# Side-chain preferences of a nanobody directed at a peptidase C39 domain

The target is a bacterial protein containing a peptidase C39 domain. The site considered here is largely helical, with a hydrophobic patch alongside a lysine and a glutamate.

Target sequence: MLEPVVQEEATGCGIASVANILGKTYSEMKAVANAMGIHAPDKSLWSDTQYVRRMLSSAGVKTSADETPFESWEALPNLALLSIKHHQEEGKDYWHWVVFKRVGGQPFVLDSASYLPSNIRQDFDAMQPKWFIEVENA

Starting nanobody sequence: EVQLVESGGGVVQPGGSLRLSCVASRISYNMLVMAWYRQTPGNQRDWLATITREGGADYADSVKGRFTVSRDNAKNTVYLQMNSLRPEDTALYYCRDFFRNYWGQGTLVTVSS

Co-folded model of the target and the binder:
Amino acid sequence: MLEPVVQEEATGCGIASVANILGKTYSEMKAVANAMGIHAPDKSLWSDTQYVRRMLSSAGVKTSADETPFESWEALPNLALLSIKHHQEEGKDYWHWVVFKRVGGQPFVLDSASYLPSNIRQDFDAMQPKWFIEVENA
Amino acid sequence: EVQLVESGGGVVQPGGSLRLSCVASRISYNMLVMAWYRQTPGNQRDWLATITREGGADYADSVKGRFTVSRDNAKNTVYLQMNSLRPEDTALYYCRDFFRNYWGQGTLVTVSS
């Protein structure tokens, strides 16, 4: 049963994506993130992949150690953090975090962006993920 | 099953202080992220503070600077120190194991002159 999280901060997609994985609201997950020193407006995090791992670890949820290049939607694990909307500014990579999840074999993307008509996406051809982090089910 | 038990509630005058405690029922229980909430009649539970296992904390704006959350992991106990209490702090106070969704039964705090 999918109840997607909508991010409540402009740069909050990492917090929102972890909230989607852990079944928490944005504000609930933000409270944990901020207690760990993780703040959505912190620009140092916008090119960083470790803070989402730290948040999942605080809940006892393990992730793969490295980012895995995206090859196909069929090859994805059943639960993953994906990077989409890649762009560069002055040689630094930036992206938008989303969650890939299979429910009963059906693939979904949970995308927290506040401007979307639906935060449960299946328009796979419109998304161009670059890499993913596998999230282990607890 | 683990039970969380809050204590330390009572009646206090405005400007006073109280220290709430929340203890887990089993010695082997490993508290991870813990939080405090409060509830007034007819309203949803309001988040107040969150504390990580390592002691990092965050607070709702309404209590920041007046309330302090702390923990003693050896005693499986989390505390809420409440200072400069106001009548609007009157509520039933709950602790929560944040990710496991265990809640205590609450301890009542009444702030009245």
């Amino acid at each position: 049963m999918l109840e997607p999280v909508v991010q409540e901060e402009a740069t909050g997609c990492g917090i929102a994506s972890v909230a989607n994985i852990l079944g928490k609201t944005y504000s609930e997950m933000k409270a944990v993130a901020n207690a760990m020193g993780i703040h959505a407006p912190d620009k140092s995090l916008w090119s960083d992949t470790q803070y989402v791992r730290r948040m999942l670890s605080s809940a006892g949820v393990k992730t793969s150690a490295d980012e895995t290049p995206f090859e196909s939607w069929e090859a994805l694990p059943n639960l993953a953090l994906l990077s989409i909307k890649h762009h560069q500014e002055e040689g630094k990579d930036y992206w938008h975090w989303v969650v890939f999840k299979r429910v009963g074999g059906q693939p979904f993307v949970l995308d927290s962006a506040s401007y979307l008509p639906s935060n449960i996406r299946q328009d796979f051809d419109a998304m161009q993920p670059k890499w993913f982090i596998e999230v282990e089910n607890a | 099953e683990v039970q969380l038990v809050e204590s330390g509630g009572g009646v206090v005058q405005p400007g006073g202080s109280l220290r709430l405690s929340c203890v887990a029922s089993r010695i082997s229980y490993n508290m991870l992220v813990m939080a405090w909430y409060r509830q007034t009649p007819g309203n949803q539970r309001d988040w107040l503070a969150t504390i990580t296992r390592e002691g990092g904390a965050d607070y709702a704006d309404s209590v920041k600077g007046r309330f302090t959350v702390s923990r003693d992991n050896a005693k499986n106990t989390v505390y809420l120190q409440m200072n400069s209490l106001r009548p609007e702090d009157t509520a039933l106070y709950y602790c929560r194991d944040f990710f496991r969704n265990y809640w205590g039964q609450g301890t009542l705090v009444t702030v009245s002159s």

Residues are numbered sequentially along each chain, not by an antibody scheme. All structures and binding effects are computed from a model of the interface, and none is measured.

In the starting design, the binder's CDR1 loop meets target V32 and S58, and CDR2 lies against target V32, N34 and A35. CDR3 engages the target's charged K24 and E28 and their hydrophobic neighbours. Each candidate is compared with the working design, the best found up to that point.

## The loops around target V32 and A35

Should V33T be adopted, the target is predicted to be held far more weakly. Binder V33, in CDR1, rests against target V32 and S58, whereas the threonine variant cannot be placed reliably. The two side chains are similar in size, so the likely cost is a hydroxyl where a methyl group suits the surface.

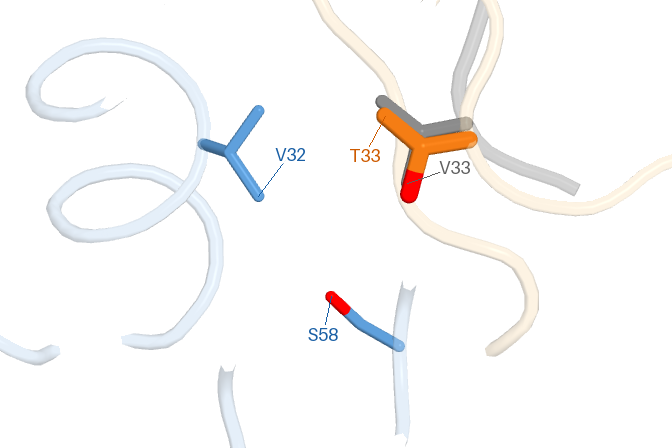
V33T beside target V32 and S58, with the old side chain in gray, the new one in orange and target residues in blue. Dashes in these pictures mark polar contacts in a single prediction; the text goes by what most predictions agree on, which may be fewer bonds.

It is A57F that is evaluated next, and the result is a looser predicted binder than the working design. Binder A57, in CDR2, only grazes target A35. There may be no room for a ring here, although the candidate's geometry is too uncertain to tell.

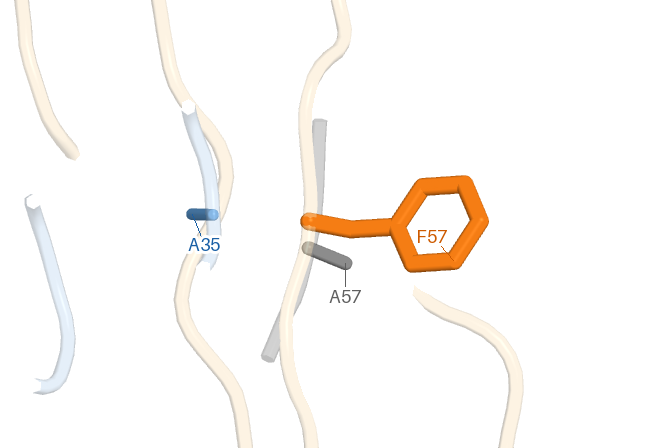
A57F beside target A35.

Swap in G56W, R96L and F98I, and the nanobody ends up a weaker binder in the model. Binder G56 lies at the edge of the interface, by target A35. In CDR3, R96 forms a salt bridge with target E28, despite the like charge of target K24 nearby, and F98 covers target K24, E28 and V32. Leucine cannot keep that bridge, but no dependable structure emerges and the edits cannot be judged separately.

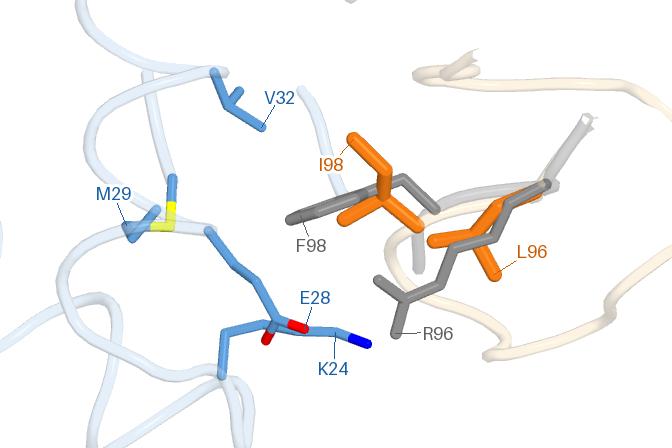
F98I and R96L with target K24, E28, M29 and V32.

Should L32Y, T50G and T52F be made, recognition of the target is expected to deteriorate sharply. Binder L32 brushes target S58, while binder T50 and T52 lean on target V32 and A35 respectively. Removing one side chain and enlarging two plausibly spoils the fit, though the new contacts are unresolved.

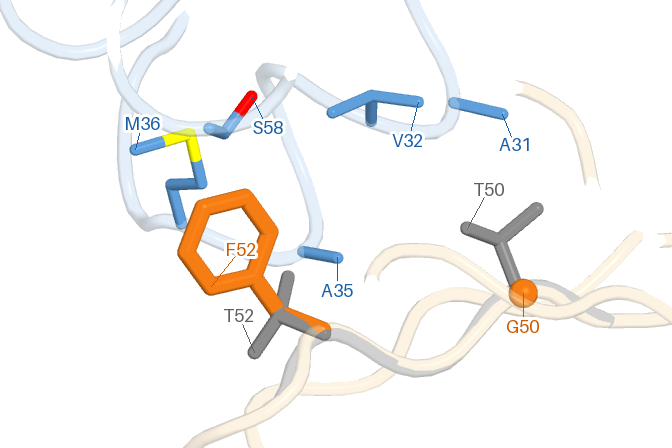
T52F and T50G laid onto the earlier design's pose, with target A31, V32, A35, M36 and S58.

## The CDR1 periphery and the contacts of CDR2 and CDR3

With S28D adopted, the model has the target held more tightly. Neither serine nor aspartate at this CDR1 position makes a lasting contact with the target, so the contacts do not explain the gain. S28D is carried forward into the working design.

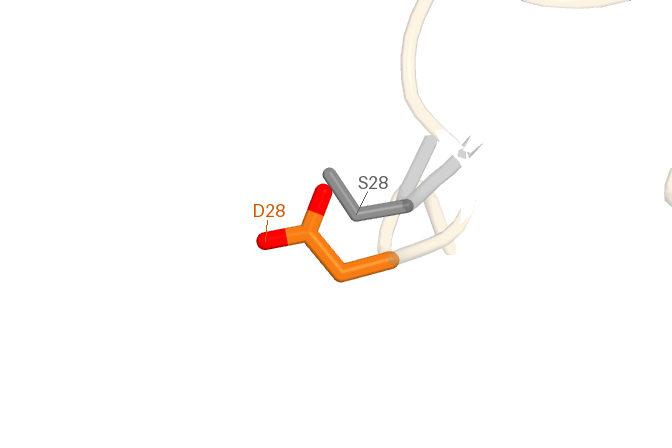
S28D, with no target residue near enough to be drawn.

The candidate under evaluation is F98W, and it is computed to bind more loosely than the working design. Tryptophan keeps the backbone hydrogen bond to target K24, adds one to the backbone of target E28, and reaches target L22 and M29. However, binder F99 loses its packing against target K24, M29 and V32. The larger ring appears to gain its contacts at its neighbour's expense.

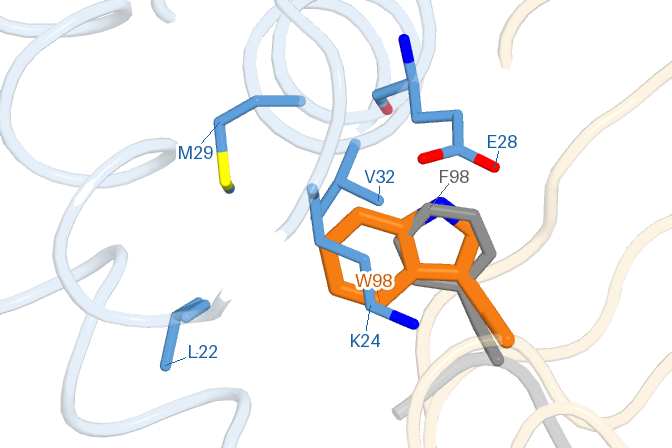
F98W among target L22, K24, E28, M29 and V32.

Swap in G56L and predicted binding ends up weaker. The leucine, in CDR2, only skims target A35 and M36. Meanwhile binder T52 loses its contact with target A35, and binder A57 loses a backbone-to-backbone hydrogen bond to the same residue. Glycine may permit a loop shape that a side chain disturbs.

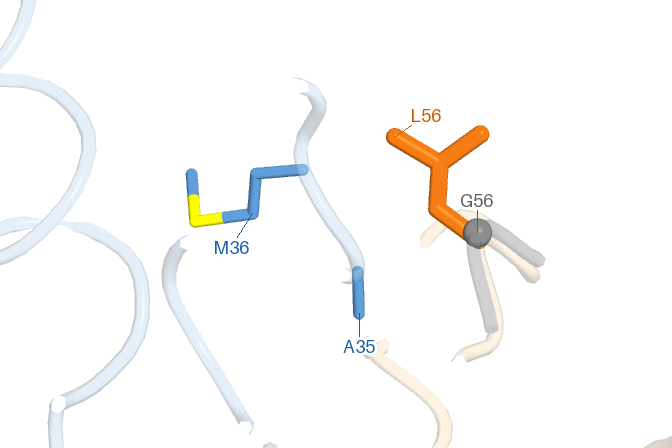
G56L beside target A35 and M36.

Should T52I, D58A and N101D be made, recognition is predicted to improve greatly. In CDR2, I52 extends the threonine's contact with target A35 to M36, and A58 adds target A31 to the aspartate's contacts with N34 and A35. In CDR3, D101 turns a hydrogen bond with target K24 into a salt bridge. Binder T50 also gains target A31, although binder V33 loses target S58 and binder A57 loses its backbone bond to target A35.

Nonpolar side chains on a nonpolar helix face and a carboxylate beside a lysine are both plausible benefits, but their shares cannot be separated. All three edits join the working design.

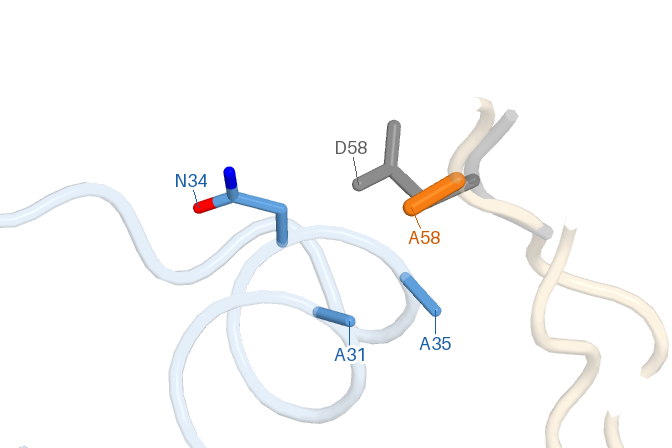
D58A with target A31, N34 and A35.

If G56R, F98M and F99V are adopted, the expected hold on the target is far weaker. In the working design, binder F99 spans target L22, K24, M29, V32, S58 and A59, with binder F98 packed alongside. Valine is probably too short to cover that surface, but the model settles on no clear arrangement, and the other edits may contribute.

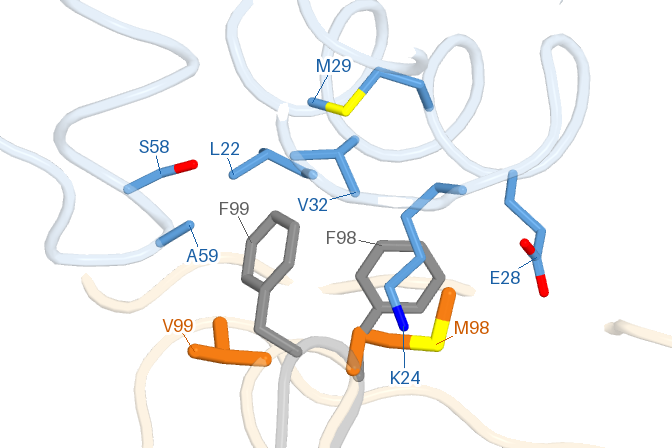
F99V and F98M laid onto the earlier design's pose, with target L22, K24, E28, M29, V32, S58 and A59.

When it is F98Y that is evaluated, the modelled binder is looser than the working design. Tyrosine keeps the backbone bond to target K24 but stops packing against that residue. It gains a hydrogen bond to the backbone of target E28, and binder V33 regains target S58. As with tryptophan, an extra hydrogen bond seems not to compensate for a larger side chain.

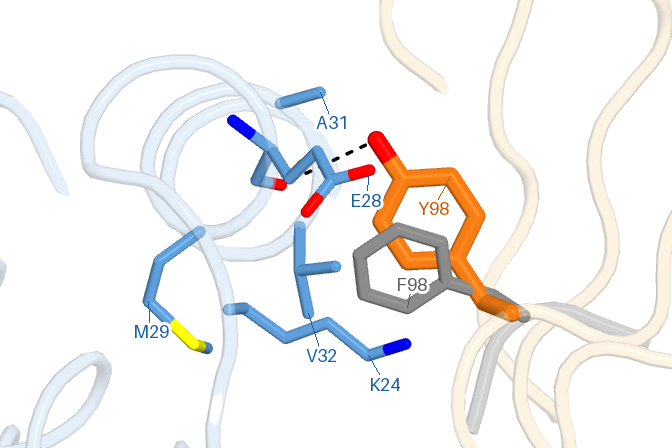
F98Y with target K24, E28, M29, A31 and V32.

## CDR2 against target A35 and M36

Swap in I52L and the nanobody ends up a far weaker binder by prediction. Leucine still touches target A35 and M36, but binder V33 parts from target V32, and binder T50 from target A31. Since the two residues are isomers, shape is the likely cause: branching next to the backbone may help seat the surrounding residues.

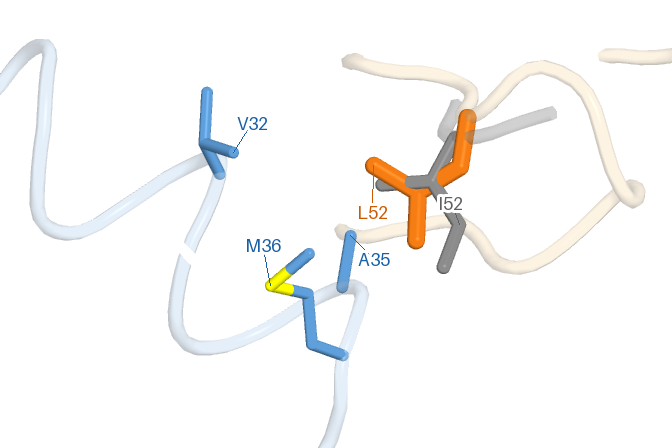
I52L with target V32, A35 and M36.

Should I52M be made, computed recognition deteriorates severely. No trustworthy placement shows what becomes of the isoleucine's contacts with target A35 and M36. Methionine is flexible and unbranched, so the result again suggests that hydrophobicity alone is insufficient here.

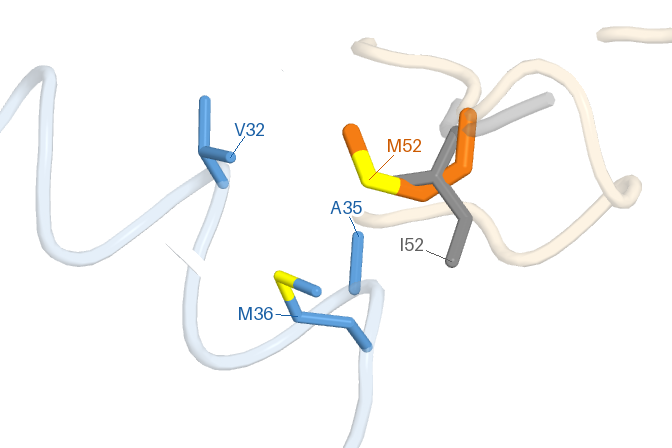
I52M with target V32, A35 and M36.

Should G56D be adopted, the target is expected to be held much more weakly. Aspartate, like glycine, hardly reaches target A35, and binder I52 loses its packing there. Leucine at position 56 cost position 52 the same contact, which points to a disturbed loop more than to charge alone.

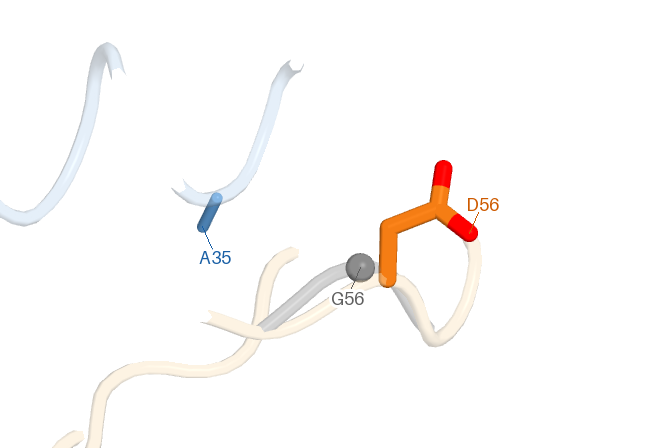
G56D beside target A35.

## CDR3 around target K24 and E28

It is the combination of G56S, F98Y and F99Y that is evaluated here, and predicted binding is far looser than in the working design. Binder S56 hydrogen-bonds to the backbone of target A35, Y99 hydrogen-bonds to target S58, and binder L32 gains target A59. Yet neither tyrosine packs against target K24, Y99 gives up target M29 and V32, and binder I52 loses target A35. The new polar bonds apparently do not repay the lost packing.

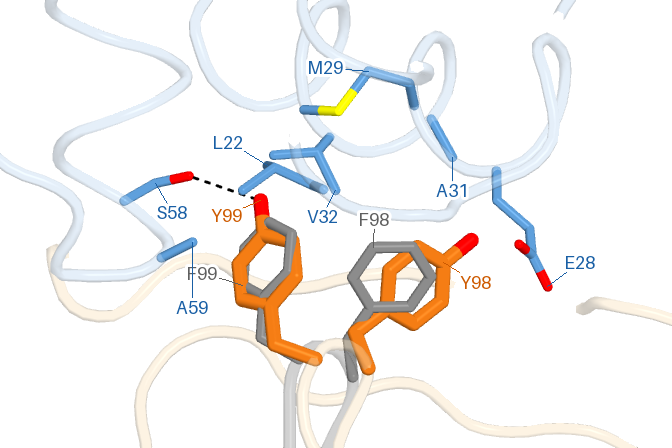
F99Y and F98Y with target L22, E28, M29, A31, V32, S58 and A59.

Swap in F98L and the nanobody ends up a far stronger binder in the model. Leucine retains the backbone bond to target K24 and the packing against target K24 and E28, while releasing target V32. Binder L32 now meets target A59, and binder V33 meets target S58, which binder F99 relinquishes. The smaller side chain may let CDR1 settle closer. Isoleucine and methionine appeared here only alongside other edits, so their own effects remain unknown. F98L is kept.

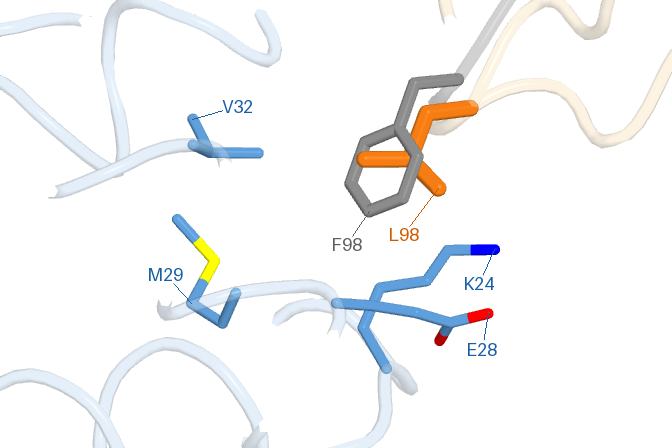
F98L with target K24, E28, M29 and V32.

## The interface as a whole

The best design overall carries S28D, T52I, D58A, F98L and N101D. Its interface is modelled with confidence, and it is predicted to bind far better than the starting nanobody.

Final sequence: EVQLVESGGGVVQPGGSLRLSCVASRIDYNMLVMAWYRQTPGNQRDWLATIIREGGAAYADSVKGRFTVSRDNAKNTVYLQMNSLRPEDTALYYCRDLFRDYWGQGTLVTVSS

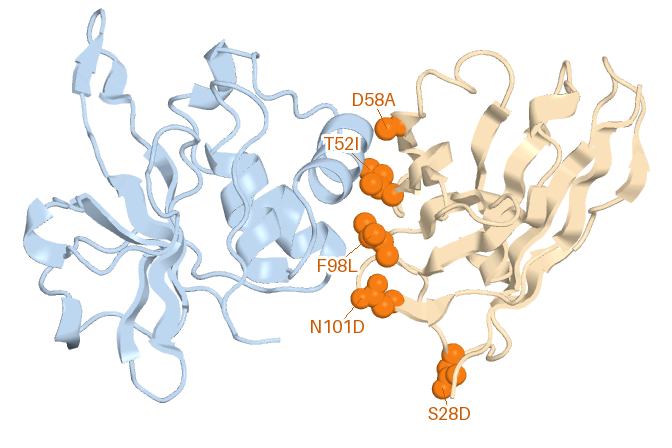
The final complex, with the target in pale blue, the binder in pale orange and side chains that differ from the start as orange spheres.

The predictions favor a mostly hydrophobic interface with complementary charges beside it. In the binder's CDR3, F99 covers the target patch of L22, M29, V32 and A59, with leucine preferred over an aromatic ring at position 98. Binder R96 and D101 pair with target E28 and K24 respectively. Along the target helix from A31 to M36, the favored binder presents framework W47 and compact side chains: nonpolar V33, T50, β-branched I52 and small A58. Aspartate is also favored at binder position 28, for reasons the contacts leave open.

The predictions disfavor a hydroxyl at binder position 33, leucine or methionine at 52, a bulky ring at 57 and larger rings at 98. Every candidate that replaces binder G56 or F99 also fares worse, although F99 is never edited alone. On this surface, preserving the packing of neighbouring residues appears to matter more than adding a hydrogen bond.